# Changing a minibinder against aminoacyl carrier protein 2

The target is aminoacyl carrier protein 2 from Candidatus Venteria ishoeyi.

Target sequence: MSFNQTEIQTQVNQILASFIQKATGWEGELDPETSLINGGLIDSLSLVNVVVALQQNFSIEIGIPEITLENFDTLNAIYQMIENKLGVGCAVCEFSFF

Starting binder: SDARDERTIRFLARNAADLGNELRRMEAAGVSPDDPEYRKLLRVHTLIEDYIPVLKRRLPISRLAHRLFGLPN

Modelled complex:
């Protein structure tokens, strides 16, 4: 299965929004820089379910070493982790690669 | 890096504690050991608990002493 960045970000948003809505009743739009874990929108049980949902949705494996605040505290961090695992590259990185 | 590993250890330890508490709550409520949600949480809890010592072995003893016992570096 092949994903572009727009599809990845849309699907990550849908997954995270459903868990956050269920856990907190939050119905607003999520800013990609909003702190999810430190901000209390996701607890440890929700995080487990989010990881499982991401693995199933994108057909990827997320190992315990990858379950870090740096990878999961914001939507932007989650996008980057998923994009890296799927090989959906940063085009700027390719042109700035020196 | 050592600082990233220390942050990861703290994060995983908190997650393991929270998962352990939820597992105990499910057990007290009589949830079957074969319950799919229980088994999922138990598996993740076990994997985290197994990984924390691996990560701790990578840190210099002086950084662990400061972090765990409040001793100066």
């Amino acid at each position: 299965m092949s994903f572009n960045q727009t599809e990845i970000q849309t699907q990550v948003n849908q997954i995270l929004a459903s868990f956050i809505q269920k856990a907190t009743g939050w119905e607003g739009e999520l800013d990609p820089e909003t702190s999810l874990i430190n901000g209390g929108l996701i607890d440890s049980l929700s995080l487990v379910n989010v990881v499982v949902a991401l693995q199933q949705n994108f057909s990827i494996e997320i190992g315990i070493p990858e379950i870090t605040l740096e990878n999961f505290d914001t939507l932007n961090a989650i996008y980057q982790m998923i994009e890296n695992k799927l090989g959906v590259g940063c085009a700027v990185c390719e042109f700035s690669f020196f | 890096s050592d600082a990233r590993d220390e942050r990861t250890i703290r994060f995983l330890a908190r997650n393991a504690a929270d998962l352990g508490n939820e597992l105990r709550r499910m057990e007290a409520a009589g949830v079957s050991p074969d319950d799919p949600e229980y088994r999922k949480l138990l598996r993740v809890h076990t994997l985290i608990e197994d990984y924390i010592p691996v990560l701790k072995r990578r840190l210099p003893i002086s950084r662990l002493a400061h972090r765990l016992f409040g001793l100066p570096n």

All structures and effects on binding described here are computed predictions, not measurements.

## Step 1: Phe11Leu

With Phe11Leu, would the binder be expected to hold the target more firmly?

Prediction: No, less firmly. The template, meaning the best design so far, remains the starting binder. Its Phe11, in helix 1, nestles among the target's Ile37, Leu47, Ile67, Thr68 and Leu69. With leucine, no reliable bound arrangement emerges, suggesting that this template depends on the larger ring's reach.

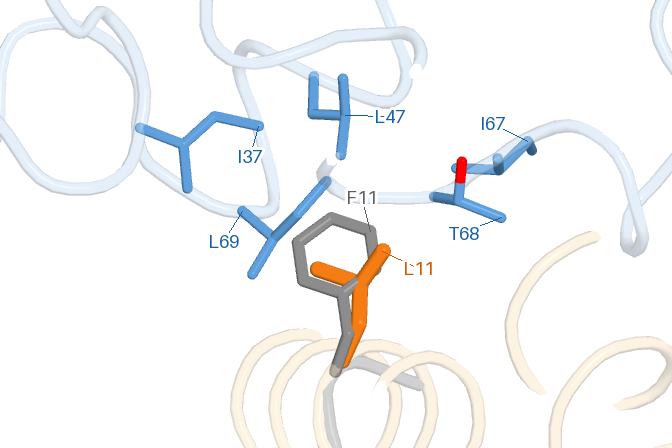
Phe11Leu overlaid on the template's pose, with the old side chain gray, the new one orange, and target Ile37, Leu47, Ile67, Thr68 and Leu69 blue. Each close-up shows one of several predicted models, with close polar atoms joined by dashes; only those that persist from model to model count as bonds in the text.

## Step 2: Leu19Val/Leu41Ile/Tyr51Ile

True or false: Leu19Val/Leu41Ile/Tyr51Ile strengthens predicted binding.

Prediction: False; binding gets weaker, and the template stays. Binder Leu19 (helix 1) and Leu41 (helix 2) cover target Val48, Leu41 also meets Leu45, and binder Tyr51 lies against Ile64 and Pro65. The variant's placement is uncertain. Its beta-branched replacements may suit the helices poorly, but no single change can be blamed.

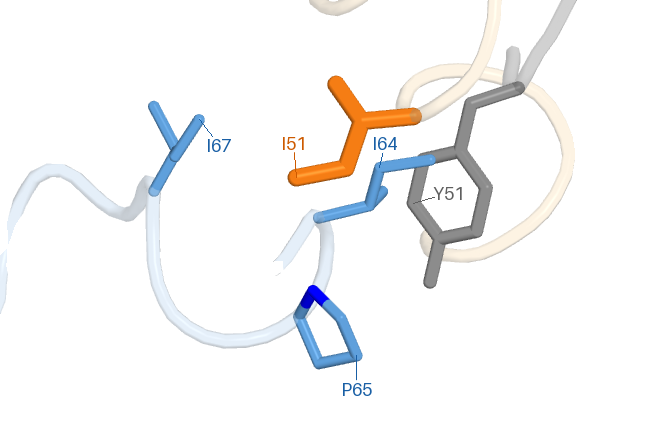
Tyr51Ile beside target Ile64, Pro65 and Ile67.

## Step 3: Leu42His

Statement: Leu42His would impair modelled recognition of the target. True?

Prediction: Not true; recognition stays steady. Neither leucine nor histidine at this helix 2 position makes lasting contact with the target, which probably explains the indifference. The change is not kept.

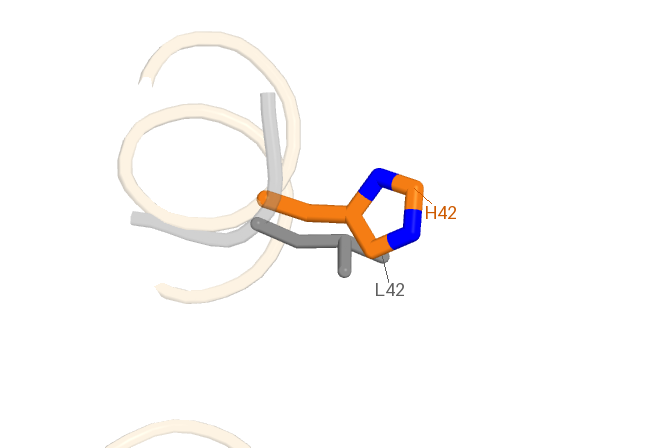
Leu42His, with no target residue near enough to draw.

## Step 4: Phe11Tyr

Does Phe11Tyr leave the binder's predicted affinity intact?

Prediction: No, affinity drops, so the binder keeps Phe11. The variant has no dependable docking position. Tyrosine adds a hydroxyl that may be hard to accommodate in the mostly nonpolar patch around target Ile37, Leu47 and Leu69.

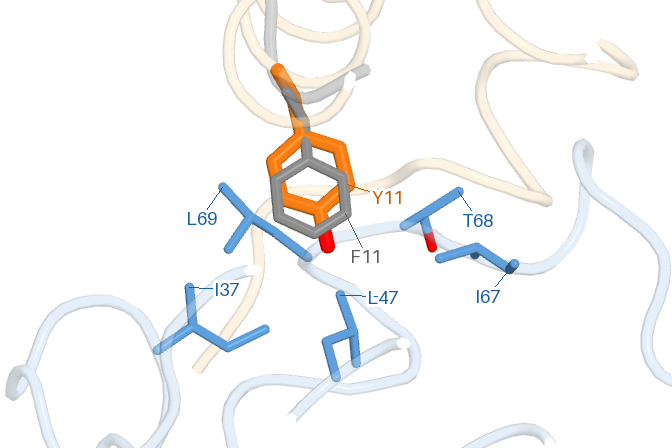
Phe11Tyr overlaid on the template's pose, near target Ile37, Leu47, Ile67, Thr68 and Leu69.

## Step 5: Ile48Leu

Would Ile48Leu give a firmer predicted hold on the target?

Prediction: No, a looser one, and the change is dropped. Binder Ile48, in helix 2, rests against target Ile64; with leucine, the complex is poorly defined. The two side chains are equally large and similarly greasy, so shape may be what matters.

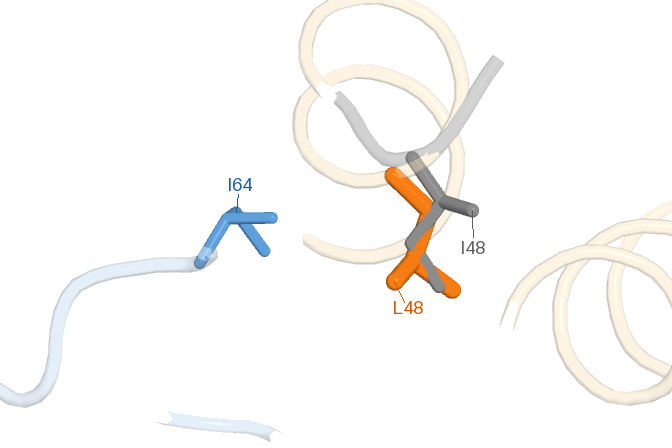
Ile48Leu beside target Ile64.

## Step 6: Asp18Val/Glu22Arg/Ile48Val

True or false: Asp18Val/Glu22Arg/Ile48Val improves computed binding.

Prediction: False; binding weakens, and the template stands. In helix 1, binder Asp18 hydrogen-bonds to target Ser44, and Glu22 leans on target Leu45. The variant, which cannot be placed reliably, removes that hydrogen-bonding group, reverses a charge and shortens the side chain facing target Ile64. Any of these could contribute.

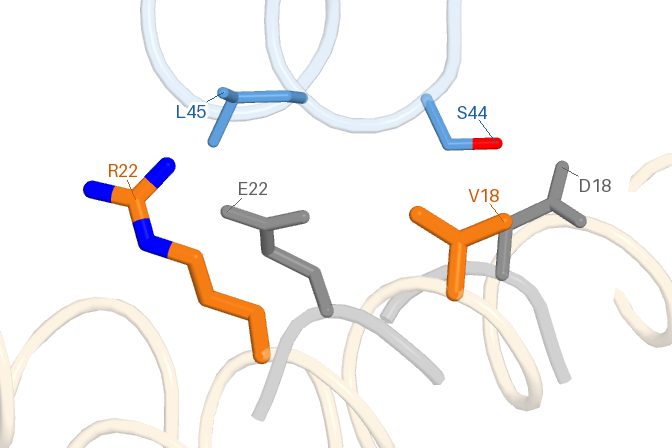
Asp18Val and Glu22Arg near target Ser44 and Leu45.

## Step 7: Leu12Met/Glu22Asp/Glu37Lys

Statement: Leu12Met/Glu22Asp/Glu37Lys would impair predicted recognition. True?

Prediction: True, recognition would be impaired, so none is kept. Binder Leu12 (helix 1) touches target Ile64, Glu22 touches Leu45, and Glu37 (helix 2) only grazes Asn49. No clear binding mode remains, and the effects of flexible methionine, shorter aspartate and positively charged lysine cannot be separated.

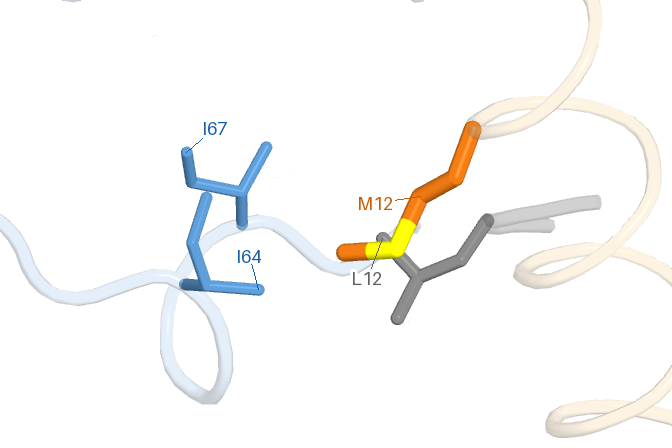
Leu12Met near target Ile64 and Ile67.

## Step 8: Leu47Ile

Is modelled affinity preserved with Leu47Ile?

Prediction: No, affinity falls, and leucine stays. The binder's Leu47, in helix 2, also presses on target Ile64, whereas the isoleucine variant finds no convincing fit. Branching closer to the backbone may spoil the packing.

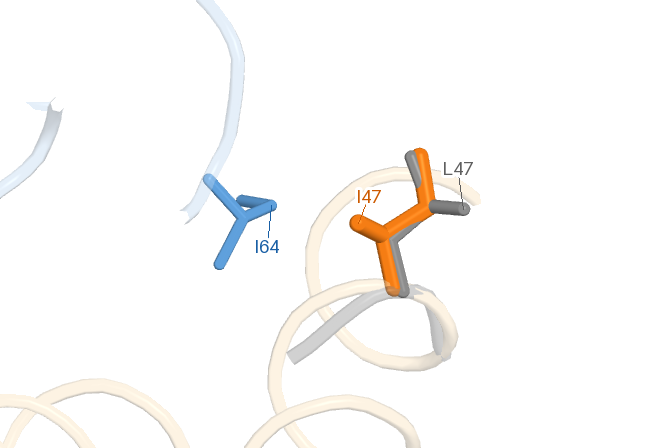
Leu47Ile beside target Ile64.

## Step 9: Glu37Asp

If the binder carried Glu37Asp, would its expected grip be firmer?

Prediction: No, weaker, so the template is unchanged. Binder Glu37 just brushes target Asn49, yet shortening it leaves the whole placement in doubt. So faint a contact does not explain the result, though aspartate is generally less favorable in helices.

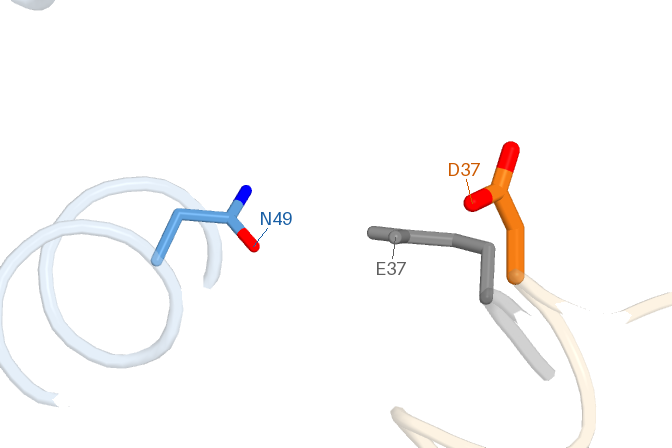
Glu37Asp near target Asn49.

## Step 10: Tyr51Arg

True or false: Tyr51Arg makes predicted binding stronger.

Prediction: False; binding gets weaker, and the change is discarded. Binder Tyr51, in helix 2, lays its ring against target Ile64 and Pro65. The arginine variant has no trustworthy bound structure, perhaps because a flexible, charged side chain replaces that flat surface poorly.

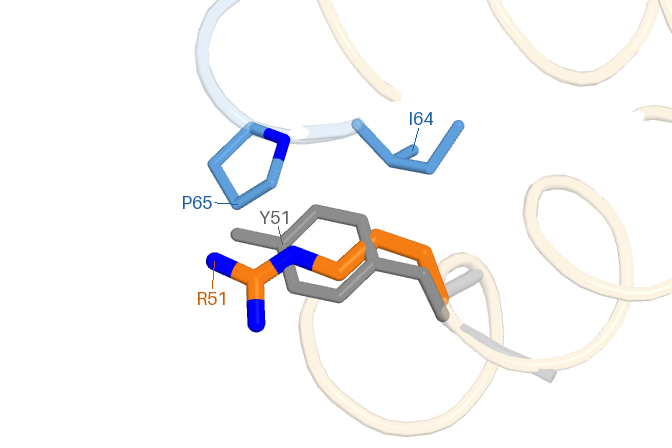
Tyr51Arg overlaid on the template's pose, near target Ile64 and Pro65.

## Step 11: Val44Ala

Statement: Val44Ala would harm computed recognition of the target. True?

Prediction: Not true; recognition would improve, and this variant becomes the template. Alanine at the binder's position 44, in helix 2, touches target Val48 just as valine does, while binder Leu12 and Ile48 lose touch with target Ile64. These contacts do not explain the gain. Alanine may relieve crowding or steady the helix.

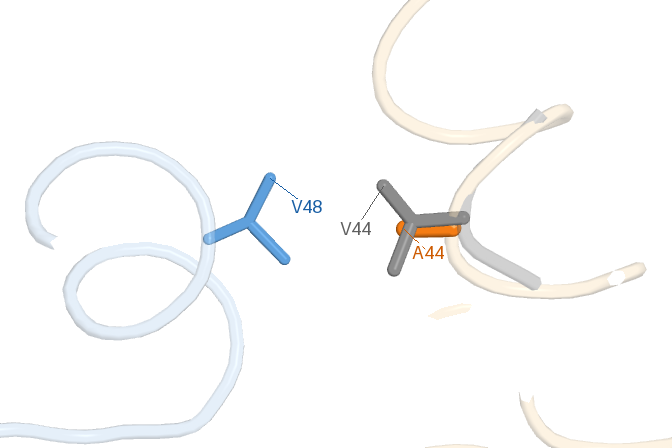
Val44Ala beside target Val48.

## Step 12: Asn15Met

Does Asn15Met leave predicted affinity intact?

Prediction: Affinity actually increases greatly, and Met15 joins Ala44 in the template. Binder Asn15, in helix 1, hydrogen-bonds to target Ser44. Methionine gives up that bond but still touches Ser44 and also reaches target Leu47, while binder Ile48 regains target Ile64. Burying a longer nonpolar side chain here apparently outweighs the polar bond.

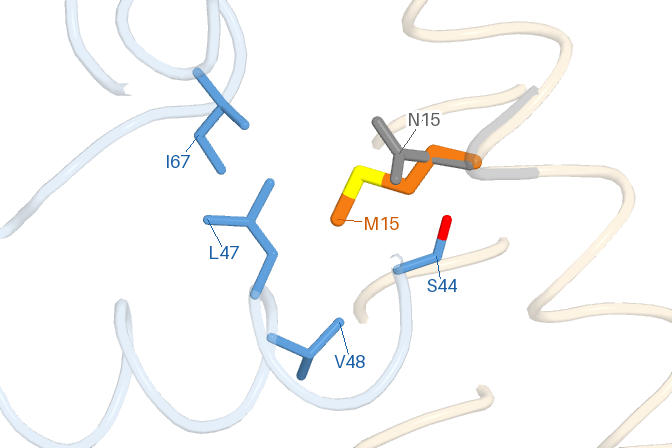
Asn15Met among target Ser44, Leu47, Val48 and Ile67.

## Step 13: Phe11Ile

With Phe11Ile, would the modelled binder hold on more firmly?

Prediction: No, far less firmly, so the template keeps Phe11. Isoleucine retains only target Leu69 from the patch that the ring covers. Binder Arg7 also loses its salt bridge to target Glu70, and binder Lys40 its contact with target Val48. A short, beta-branched side chain seems to fit this site badly.

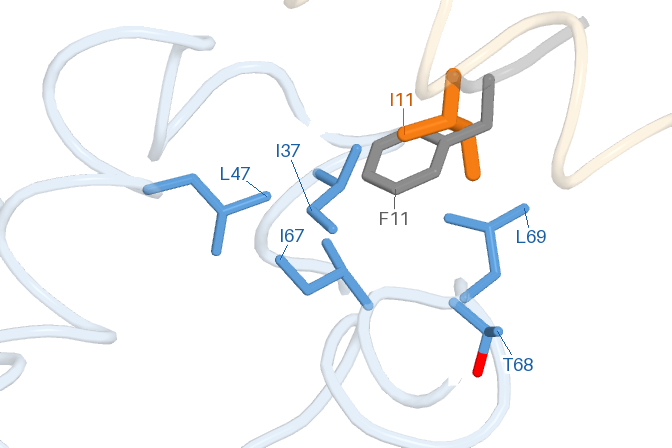
Phe11Ile near target Ile37, Leu47, Ile67, Thr68 and Leu69.

## Step 14: Phe11Leu/Glu37Gln/Lys40Ile

True or false: Phe11Leu/Glu37Gln/Lys40Ile strengthens predicted binding.

Prediction: True, binding improves, and all three changes enter the template. Binder Leu11 keeps only target Thr68 and Leu69, but binder Met15 now reaches Ile67, and Arg7 reaches Leu69. In helix 2, Ile40 stays against target Val52 while giving up lysine's contact with Val48 and hydrogen bond to Asn49. Binder Gln37 now bonds to Asn49 instead.

No single change can take the credit. Phe11Leu alone weakens predicted binding in step 1, so its surroundings seem to matter; Met15 may cover some of the space the ring vacates.

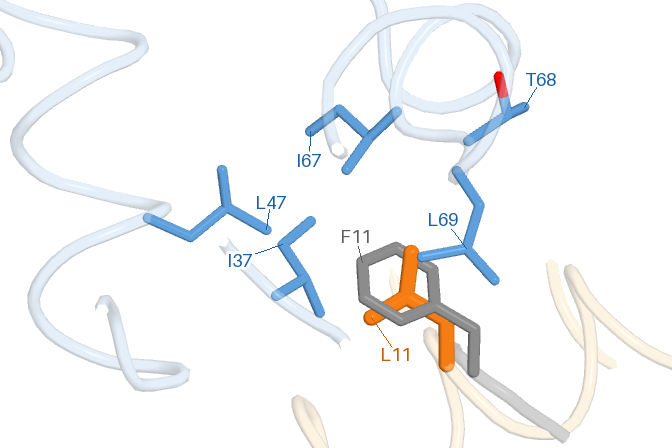
Phe11Leu near target Ile37, Leu47, Ile67, Thr68 and Leu69.

## Step 15: Leu19Glu

Statement: Leu19Glu would impair modelled recognition. True?

Prediction: True, recognition would be severely impaired, and the binder keeps Leu19. Glutamate still lies against target Val48, probably at the cost of burying a charge on a nonpolar surface. Binder Leu41 loses target Leu45. New contacts from binder Leu11 to target Leu47 and binder Asp18 to target Leu45 evidently do not compensate.

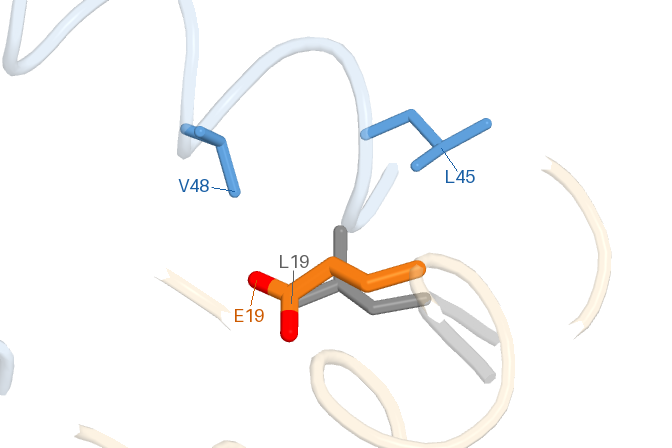
Leu19Glu beside target Leu45 and Val48.

## Step 16: Thr8Asn

Is the expected affinity maintained with Thr8Asn?

Prediction: Yes, it is about the same, and the change is not adopted. Binder Thr8, in helix 1, only skims target Ile67, Thr68 and Glu70. Asparagine settles against Thr68 and hydrogen-bonds to the backbone of Leu69. That bond may merely replace one with water.

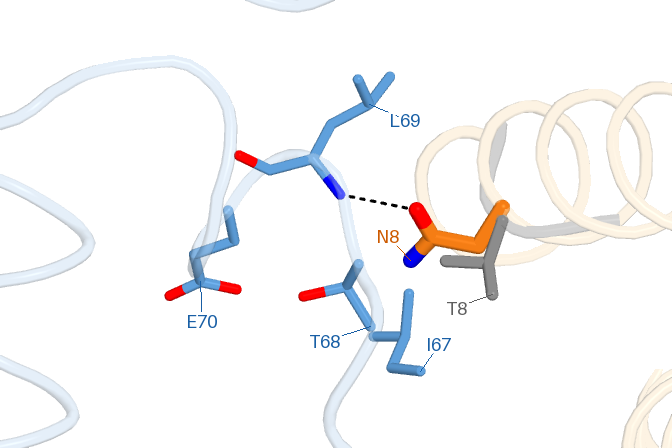
Thr8Asn near target Ile67, Thr68, Leu69 and Glu70.

## What this target wants from a binder

The best design is the step 14 template, carrying Phe11Leu/Asn15Met/Glu37Gln/Lys40Ile/Val44Ala. It is predicted to bind far better than the starting binder, with a confidently modelled interface.

Final binder: SDARDERTIRLLARMAADLGNELRRMEAAGVSPDDPQYRILLRAHTLIEDYIPVLKRRLPISRLAHRLFGLPN

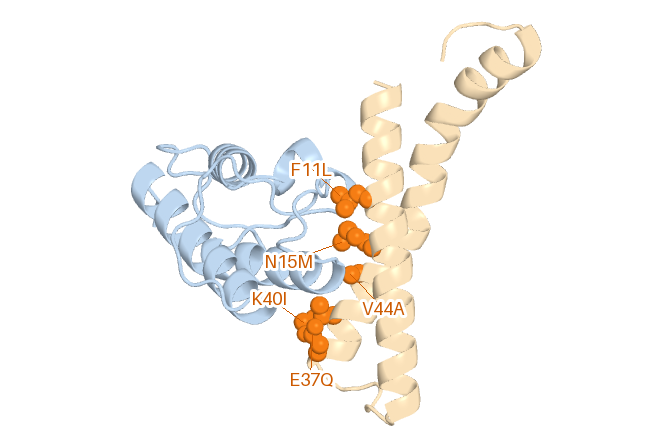
The final complex, with the target pale blue, the binder pale orange and side chains that differ from the start as orange spheres.

The predictions favor a nonpolar core. Binder position 15 does best with methionine, reaching target Leu47 and Ile67. Binder Leu19, Leu41 and the small Ala44 cover target Val48, and Ile40 meets Val52. Binder Leu12, Leu47, Ile48 and Tyr51 gather around target Ile64. Position 11 suits a hydrophobic side chain facing target Leu69: phenylalanine, or leucine in the company of the other final changes.

Polar contacts border this core: binder Arg7 with target Glu70, Asp18 with Ser44, and Gln37 with Asn49. Their individual contributions are untested, while the changes at binder positions 8 and 42 make little predicted difference.

In the binder, the predictions argue against glutamate at 19, arginine at 51, tyrosine or isoleucine at 11, and aspartate at 37. They also disfavor swapping leucine and isoleucine at 47 or 48, where shape appears to matter as well as hydrophobicity.